The target is a pectinesterase inhibitor domain-containing protein from Actinidia, the kiwifruit genus. Its binding site combines two helical stretches, where hydrophobic side chains lie among charged ones, with loop residues near the N-terminus.

The target sequence is: MCMKLMKADSRTSDANNRLLTEIAIDLAYNKAQDIYRDLTGVVYYSYDSQYREPCSRNYNDAIRDLEQTKKIFTDGDYDQIPDQVSKAADDIRDCKNQFDRSDINDSKELKKRNTELEVLCDVVKASSKYLRHRNDNDN

The binder is a nanobody, numbered sequentially along its chain, and it starts as: QVQLQESGGGLVQAGGSLRLSCAASGSISSMFLAGWYRQAPGKQRELVAVILDDTMGYADSVKGRFTISRDNAKNTVYLQMDSLRPEDTAVYYCNAIISTSSLQQYWGQGTQVTVSS

Backbone model:
Amino acid sequence: MCMKLMKADSRTSDANNRLLTEIAIDLAYNKAQDIYRDLTGVVYYSYDSQYREPCSRNYNDAIRDLEQTKKIFTDGDYDQIPDQVSKAADDIRDCKNQFDRSDINDSKELKKRNTELEVLCDVVKASSKYLRHRNDNDN
Amino acid sequence: QVQLQESGGGLVQAGGSLRLSCAASGSISSMFLAGWYRQAPGKQRELVAVILDDTMGYADSVKGRFTISRDNAKNTVYLQMDSLRPEDTAVYYCNAIISTSSLQQYWGQGTQVTVSS
């Protein structure tokens, strides 16, 4: 999935990848916030309710990591973006794995939204690797 | 199976307007991340605009003149191009990630836009 987007992006200029990276970060951040808000309103069935918040911590951490990714992008520190956004992607993937264990009626919709957010994180990672700026090389 | 079809290109004088359409057909549910690219002869393909949900992004060269939008009921993405300039002359390509059973990227065949002085 992410490799198909990388092939398309390899034919674009640095400015095109910068614009795509900026938009993808903003979309990922907003989508993570929307999912987190909706998770707090979704009823999950479990016999031990204090351990059933399957994704809220993951999404809270992902939101923080995406906020930091935006700051890194705004500062022009593009080399740091892949590692930072991967932290968010890992949290989203962990959430998806938790839903794979549970039989919750809304899990199909949440899995779809998780997958879309994962793709956005992969777009950020891929497009940021093609960015060049004056401060990339520490010179 | 899934195809993107651009339309609306043509010849227009500088200062004029065109509206490009990109319609998705086949077994789809929605466009997830859609955009317009353009390629002038001898130049690299460049991103013009992207849209996902209510968020739009534009290349600096078209900001304020071009507007991307979509109609989910028709599975169609539009590019309204106003105040056209000769440097906007290019083949315009639609690109989209289509939300199906797996997220896949698609490209249209392109539509020629020619802006004369």

All structures here are computed, and every change in binding reflects a model's assessment of the interface rather than a measurement. Each variant is made from, and compared with, the best design so far, called the reference.

How would F32K, Y58L and L103G change the binder's engagement with the target? They weaken predicted engagement. In the reference, Phe32 in CDR1 rests on target Glu116, Val119 and Leu120, Leu103 in CDR3 also meets Val119, and Tyr58 in CDR2 grazes target Leu19. The variant cannot be placed reliably, perhaps because lysine and glycine strip away hydrophobic cover.

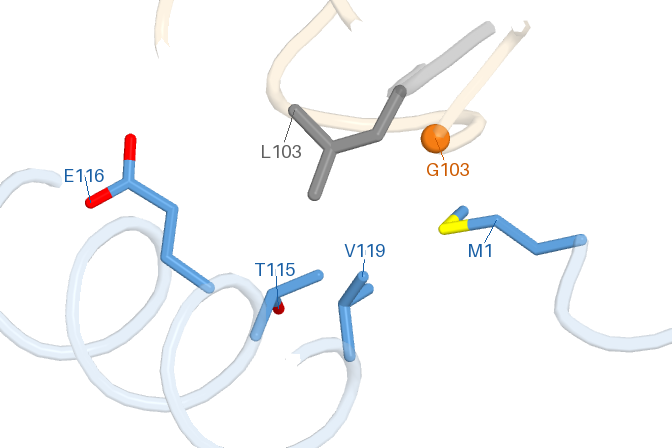
L103G is laid onto the reference pose near target Thr115, Glu116 and Val119, with the old side chain gray, the new orange and target residues blue. Each close-up shows one of several predicted models, with close polar atoms joined by dashes; only those that persist from model to model count as bonds in the text.

In which direction do V50W, L52F and Y58W push binding? Downward, in the prediction. In CDR2, Val50 sits against target Ile23, and Leu52 against target Leu27 and Leu120. Three larger aromatics may crowd this surface, though no dependable pose emerges to show it.

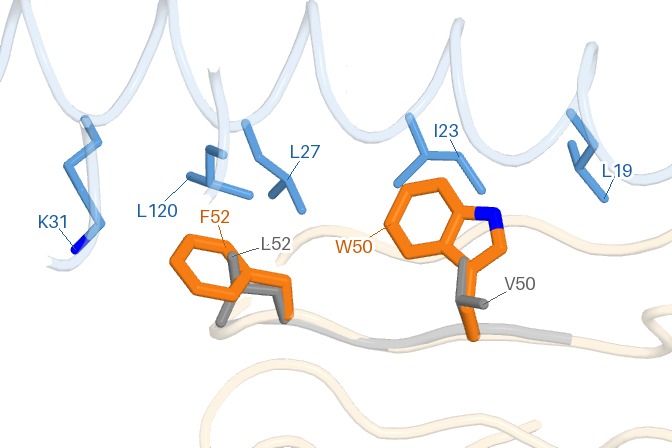
L52F and V50W are laid onto the reference pose near target Ile23, Leu27 and Leu120.

What is the impact of S29F, T55S and M56A on binding strength? Predicted strength increases, and this variant becomes the reference. Position 29 in CDR1 makes no lasting contact before or after. In CDR2, Ser55 touches target Leu27 more lightly than threonine did, and Ala56 now brushes it. Elsewhere, contacts are traded: binder Leu33 gains target Val123, for example, while binder Leu103 leaves Val119. The smaller side chains may let the binder settle differently.

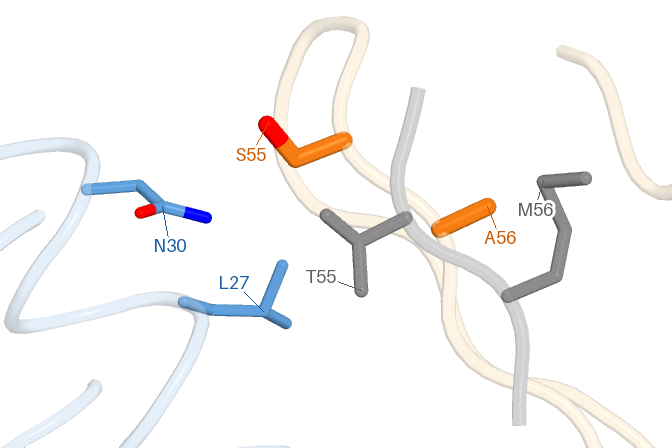
T55S and M56A are shown with target Leu27 and Asn30.

If the budget covers only variants that improve binding, does S101G with Q105W qualify? It qualifies: predicted binding rises sharply, and both CDR3 substitutions are kept. Position 101 has no stable contact either way. Gln105 only skimmed target Leu5, Met6 and Lys7, whereas tryptophan lies against target Met3 and Met6. A broad ring suits flexible, nonpolar methionines, making it the likelier contributor.

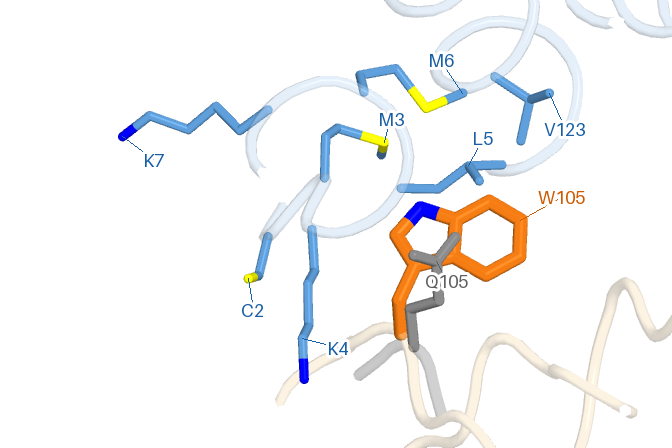
Q105W is shown with target Met3, Leu5, Met6 and Lys7.

How would M31K and S99A alter engagement? They strengthen it in the model, giving a new reference. Both positions previously lacked a consistent contact. Now binder Lys31 grazes target Val119, and Ala99 in CDR3 nestles against target Asp122 and Val123, where a methyl group plausibly fits better than a hydroxyl. The pose also shifts: binder Phe32 loses its contacts, Leu52 gains target Val119, and binder Asp53 forms a salt bridge with target Lys112.

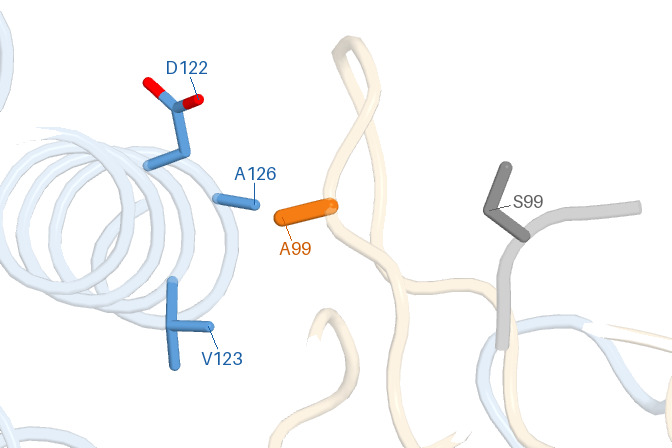
S99A is shown near target Asp122, Val123 and Ala126, with the old binder laid onto the new pose.

Which way do L33M and L52I move binding? Predicted binding goes down. Position 33 in CDR1 still meets target Val123, and position 52 still covers target Glu116, Val119 and Leu120, so local contacts do not explain it. The losses lie elsewhere, including the salt bridge from binder Asp54 to target Lys31 and the contact of binder Ile97 with target Leu20.

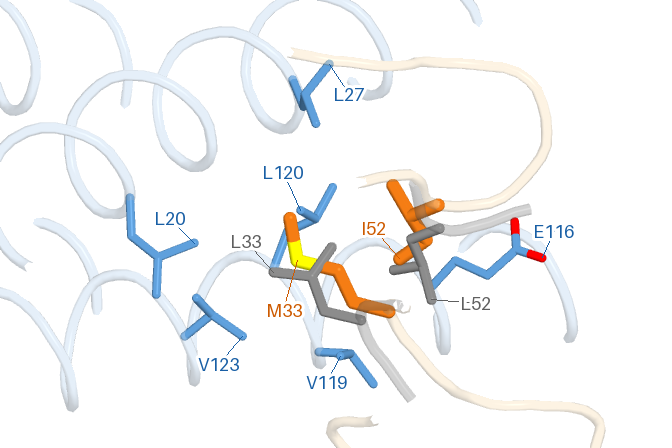
L52I and L33M are shown with target Glu116, Val119, Leu120 and Val123.

What do A56W and A99V do to binding strength? Predicted strength decreases. Tryptophan at 56 only brushes target Leu27, as alanine did. Val99 engages target Asp122 and Val123 less closely than alanine, suggesting that its branched side chain holds the loop away from the helix.

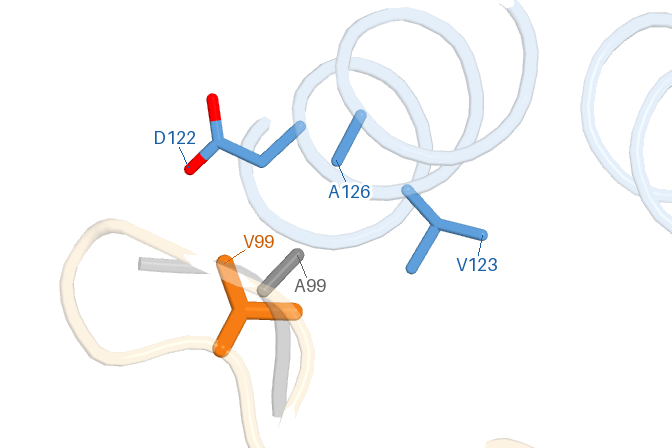
A99V is shown with target Asp122, Val123 and Ala126.

Would L103V earn a place in a budget reserved for improvements? It would not; predicted binding falls. Leu103 by now spans target Ala126, Ser127 and Tyr130, while the shorter valine keeps only Ala126. The pose shifts and contacts elsewhere loosen. This lone substitution suggests that leucine's reach matters.

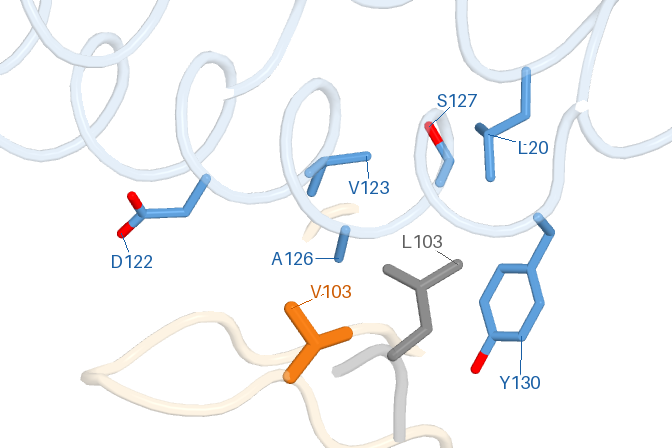
L103V is shown with target Ala126, Ser127 and Tyr130.

How would Y58N, A99F and S102R change engagement? They greatly weaken predicted engagement. Position 58 still grazes target Ile23. Phe99 keeps target Asp122 but trades Val123 for Ala126, and Arg102 in CDR3 loses serine's light touch on target Ala126 and Tyr130. The pose moves, consistent with limited room at 99, though three substitutions leave the cause uncertain.

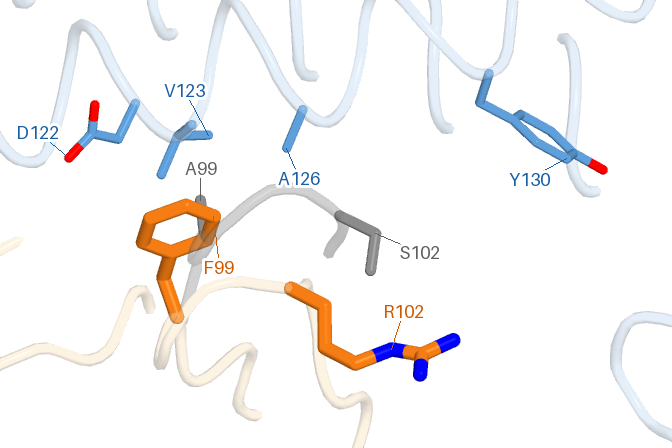
A99F and S102R are shown with target Asp122, Val123, Ala126 and Tyr130.

In which direction do S55R and G57Y push binding? Steeply downward, by prediction, leaving no reliable pose. In CDR2, Ser55 lies close to target Leu27 and Lys31, and Gly57 to target Ile23 and Leu27. Both replacements are bulky, and arginine may also be repelled by the lysine.

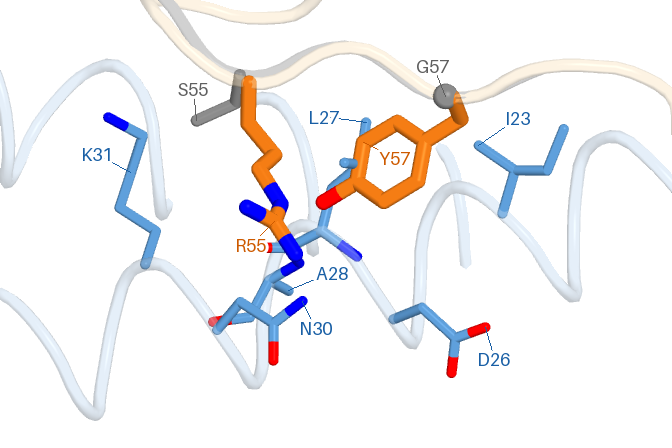
G57Y and S55R are laid onto the reference pose near target Ile23, Leu27 and Lys31.

What impact do L52I and I97R have on binding strength? It decreases in the model. Ile52 keeps target Leu120 and gains Val123, but leaves Glu116 and Val119. In CDR3, Arg97 gives up isoleucine's contact with target Leu20, a poor partner for a charged group. The salt bridges from binder Asp53 and Asp54 also disappear.

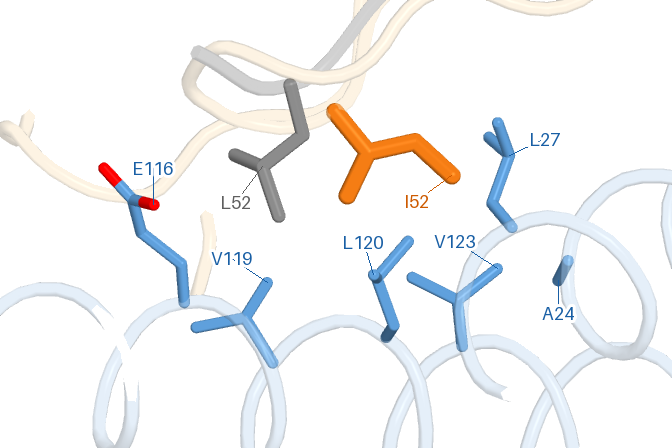
L52I is shown with target Glu116, Val119, Leu120 and Val123.

With funds only for stronger binders, does V50S with Y106R qualify? It does not; predicted binding drops sharply. Val50 lightly touches target Leu20, Ile23 and Leu27, and Tyr106 in CDR3 rests on target Leu5. The variant has no trustworthy pose, perhaps because both substitutions offer more polar groups to hydrophobic partners.

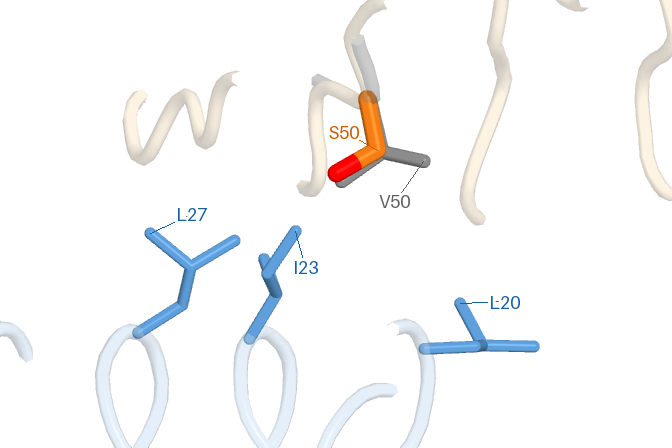
V50S is laid onto the reference pose near target Leu20, Ile23 and Leu27.

How would G101S change engagement? It leaves predicted engagement about the same, and glycine stays. Gly101 skims target Ala126 and Lys129, while serine skims only Lys129. This reversal costs so little that Q105W probably supplied the large gain when the two came together.

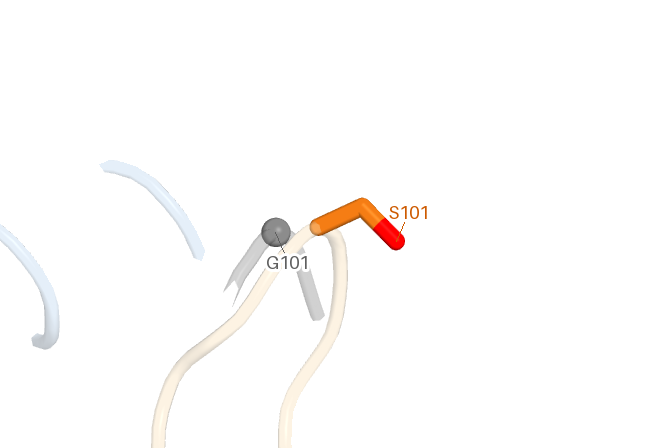
G101S is shown, with no target residue close enough to be drawn.

Where do G57A and I97L take binding? Far downward, in the prediction. Ala57 presses on target Ile23, which glycine merely grazed, and Leu97 meets target Val123 in place of Leu20. The pose shifts, and binder Ala99 loses both its partners. Even small changes of shape seem able to unseat this interface.

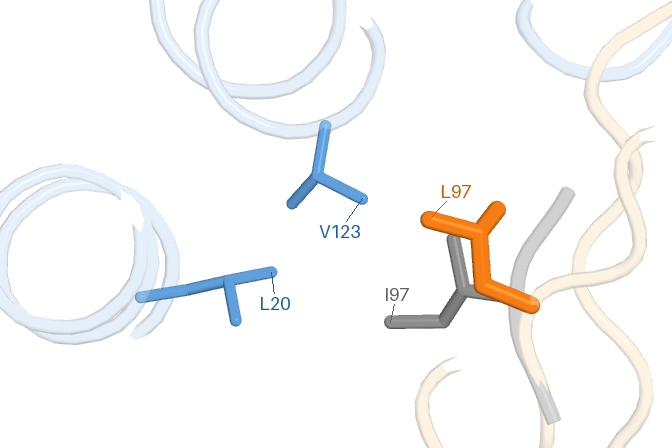
I97L is shown with target Leu20 and Val123.

How do I97F and Y106F affect binding strength? Predicted strength decreases. Phe97 leaves target Leu20 for Asp122, Val123 and Ala126, possibly competing with binder Ala99, which loses Val123. Phe106 fails to keep tyrosine's contact with target Leu5.

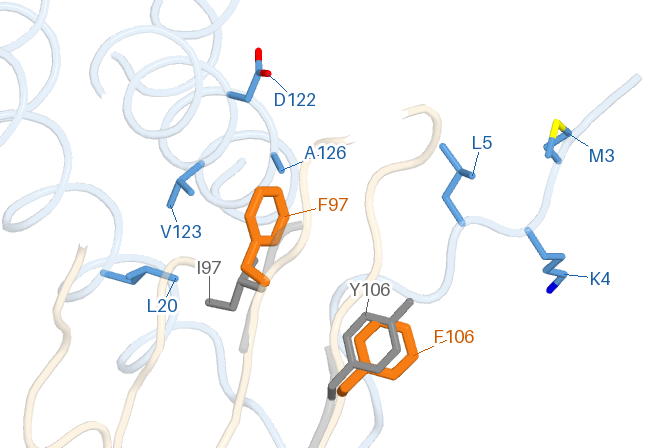
I97F and Y106F are shown with target Leu5, Leu20, Asp122, Val123 and Ala126.

If only gains are worth paying for, does Y58F qualify? It does not; predicted binding is essentially flat. Either ring just brushes target Ile23, so the hydroxyl appears to contribute little.

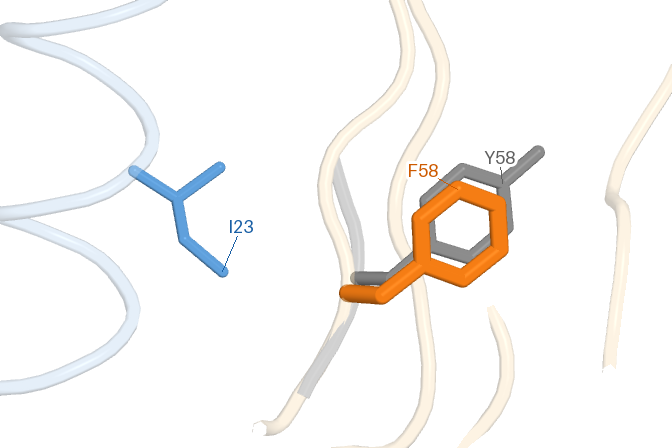
Y58F is shown with target Ile23.

How would D53G change engagement? It strengthens predicted engagement and is kept. Asp53 in CDR2 pairs with target Lys112 but also presses against the like-charged target Glu116. Glycine gives up the salt bridge and only grazes Glu116, while binder Ser55 settles onto target Leu27. Relief from repulsion, or added backbone freedom, may outweigh the lost ion pair.

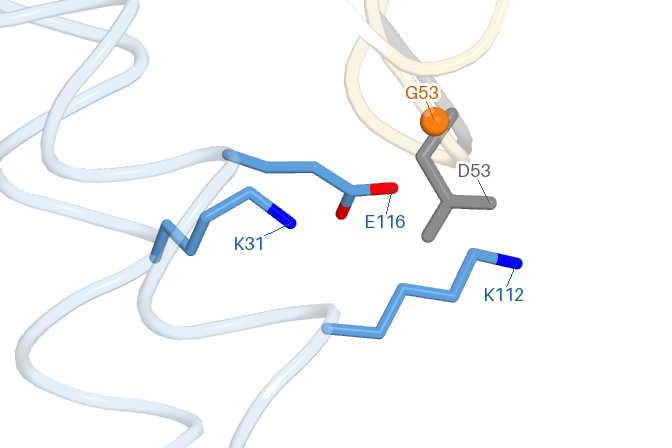
D53G is shown with target Lys31, Lys112 and Glu116.

That variant is the best overall, with a confidently modelled interface and predicted binding far above the start. It carries S29F, M31K, D53G, T55S, M56A, S99A, S101G and Q105W, and its sequence is: QVQLQESGGGLVQAGGSLRLSCAASGSIFSKFLAGWYRQAPGKQRELVAVILGDSAGYADSVKGRFTISRDNAKNTVYLQMDSLRPEDTAVYYCNAIIATGSLQWYWGQGTQVTVSS

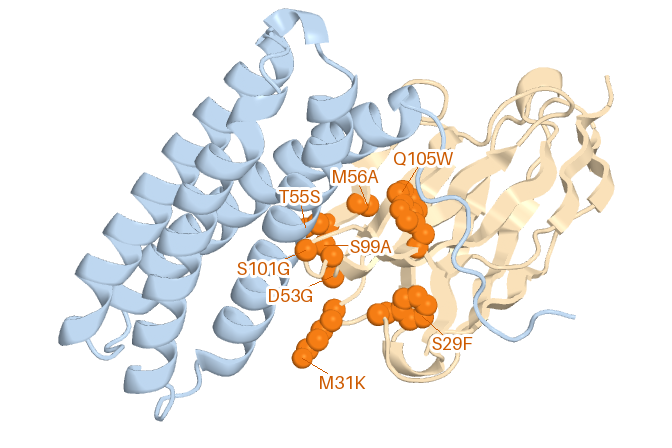
The final complex shows the target in pale blue, the binder in pale orange, and side chains that differ from the start as orange spheres.

What, then, does this target want? The predictions favor closely fitted hydrophobic side chains: binder Leu52 over target Glu116, Val119 and Leu120, Leu33 on Val123, Ile97 on Leu20, and Leu103 reaching Ala126 and Ser127. They favor a large aromatic at binder position 105, where tryptophan ends up against target Ser10 and Leu20. The framework contributes too: binder Arg45 and Leu47 make backbone hydrogen bonds with target Asn16, Tyr37 rests against it, and Leu47 covers target Leu19 and Leu20.

Elsewhere the predictions favor small binder residues: alanine at 99 against target Asp122 and Val123, serine at 55 against target Leu27, and glycine at 53 and 57. They argue against an acid beside target Glu116 and against shortening binder Leu103. With less certainty, since those substitutions came in groups, they also discourage bulk at binder positions 55, 57 and 99, replacing Leu52 or Ile97, and polar groups facing the target's hydrophobic patches.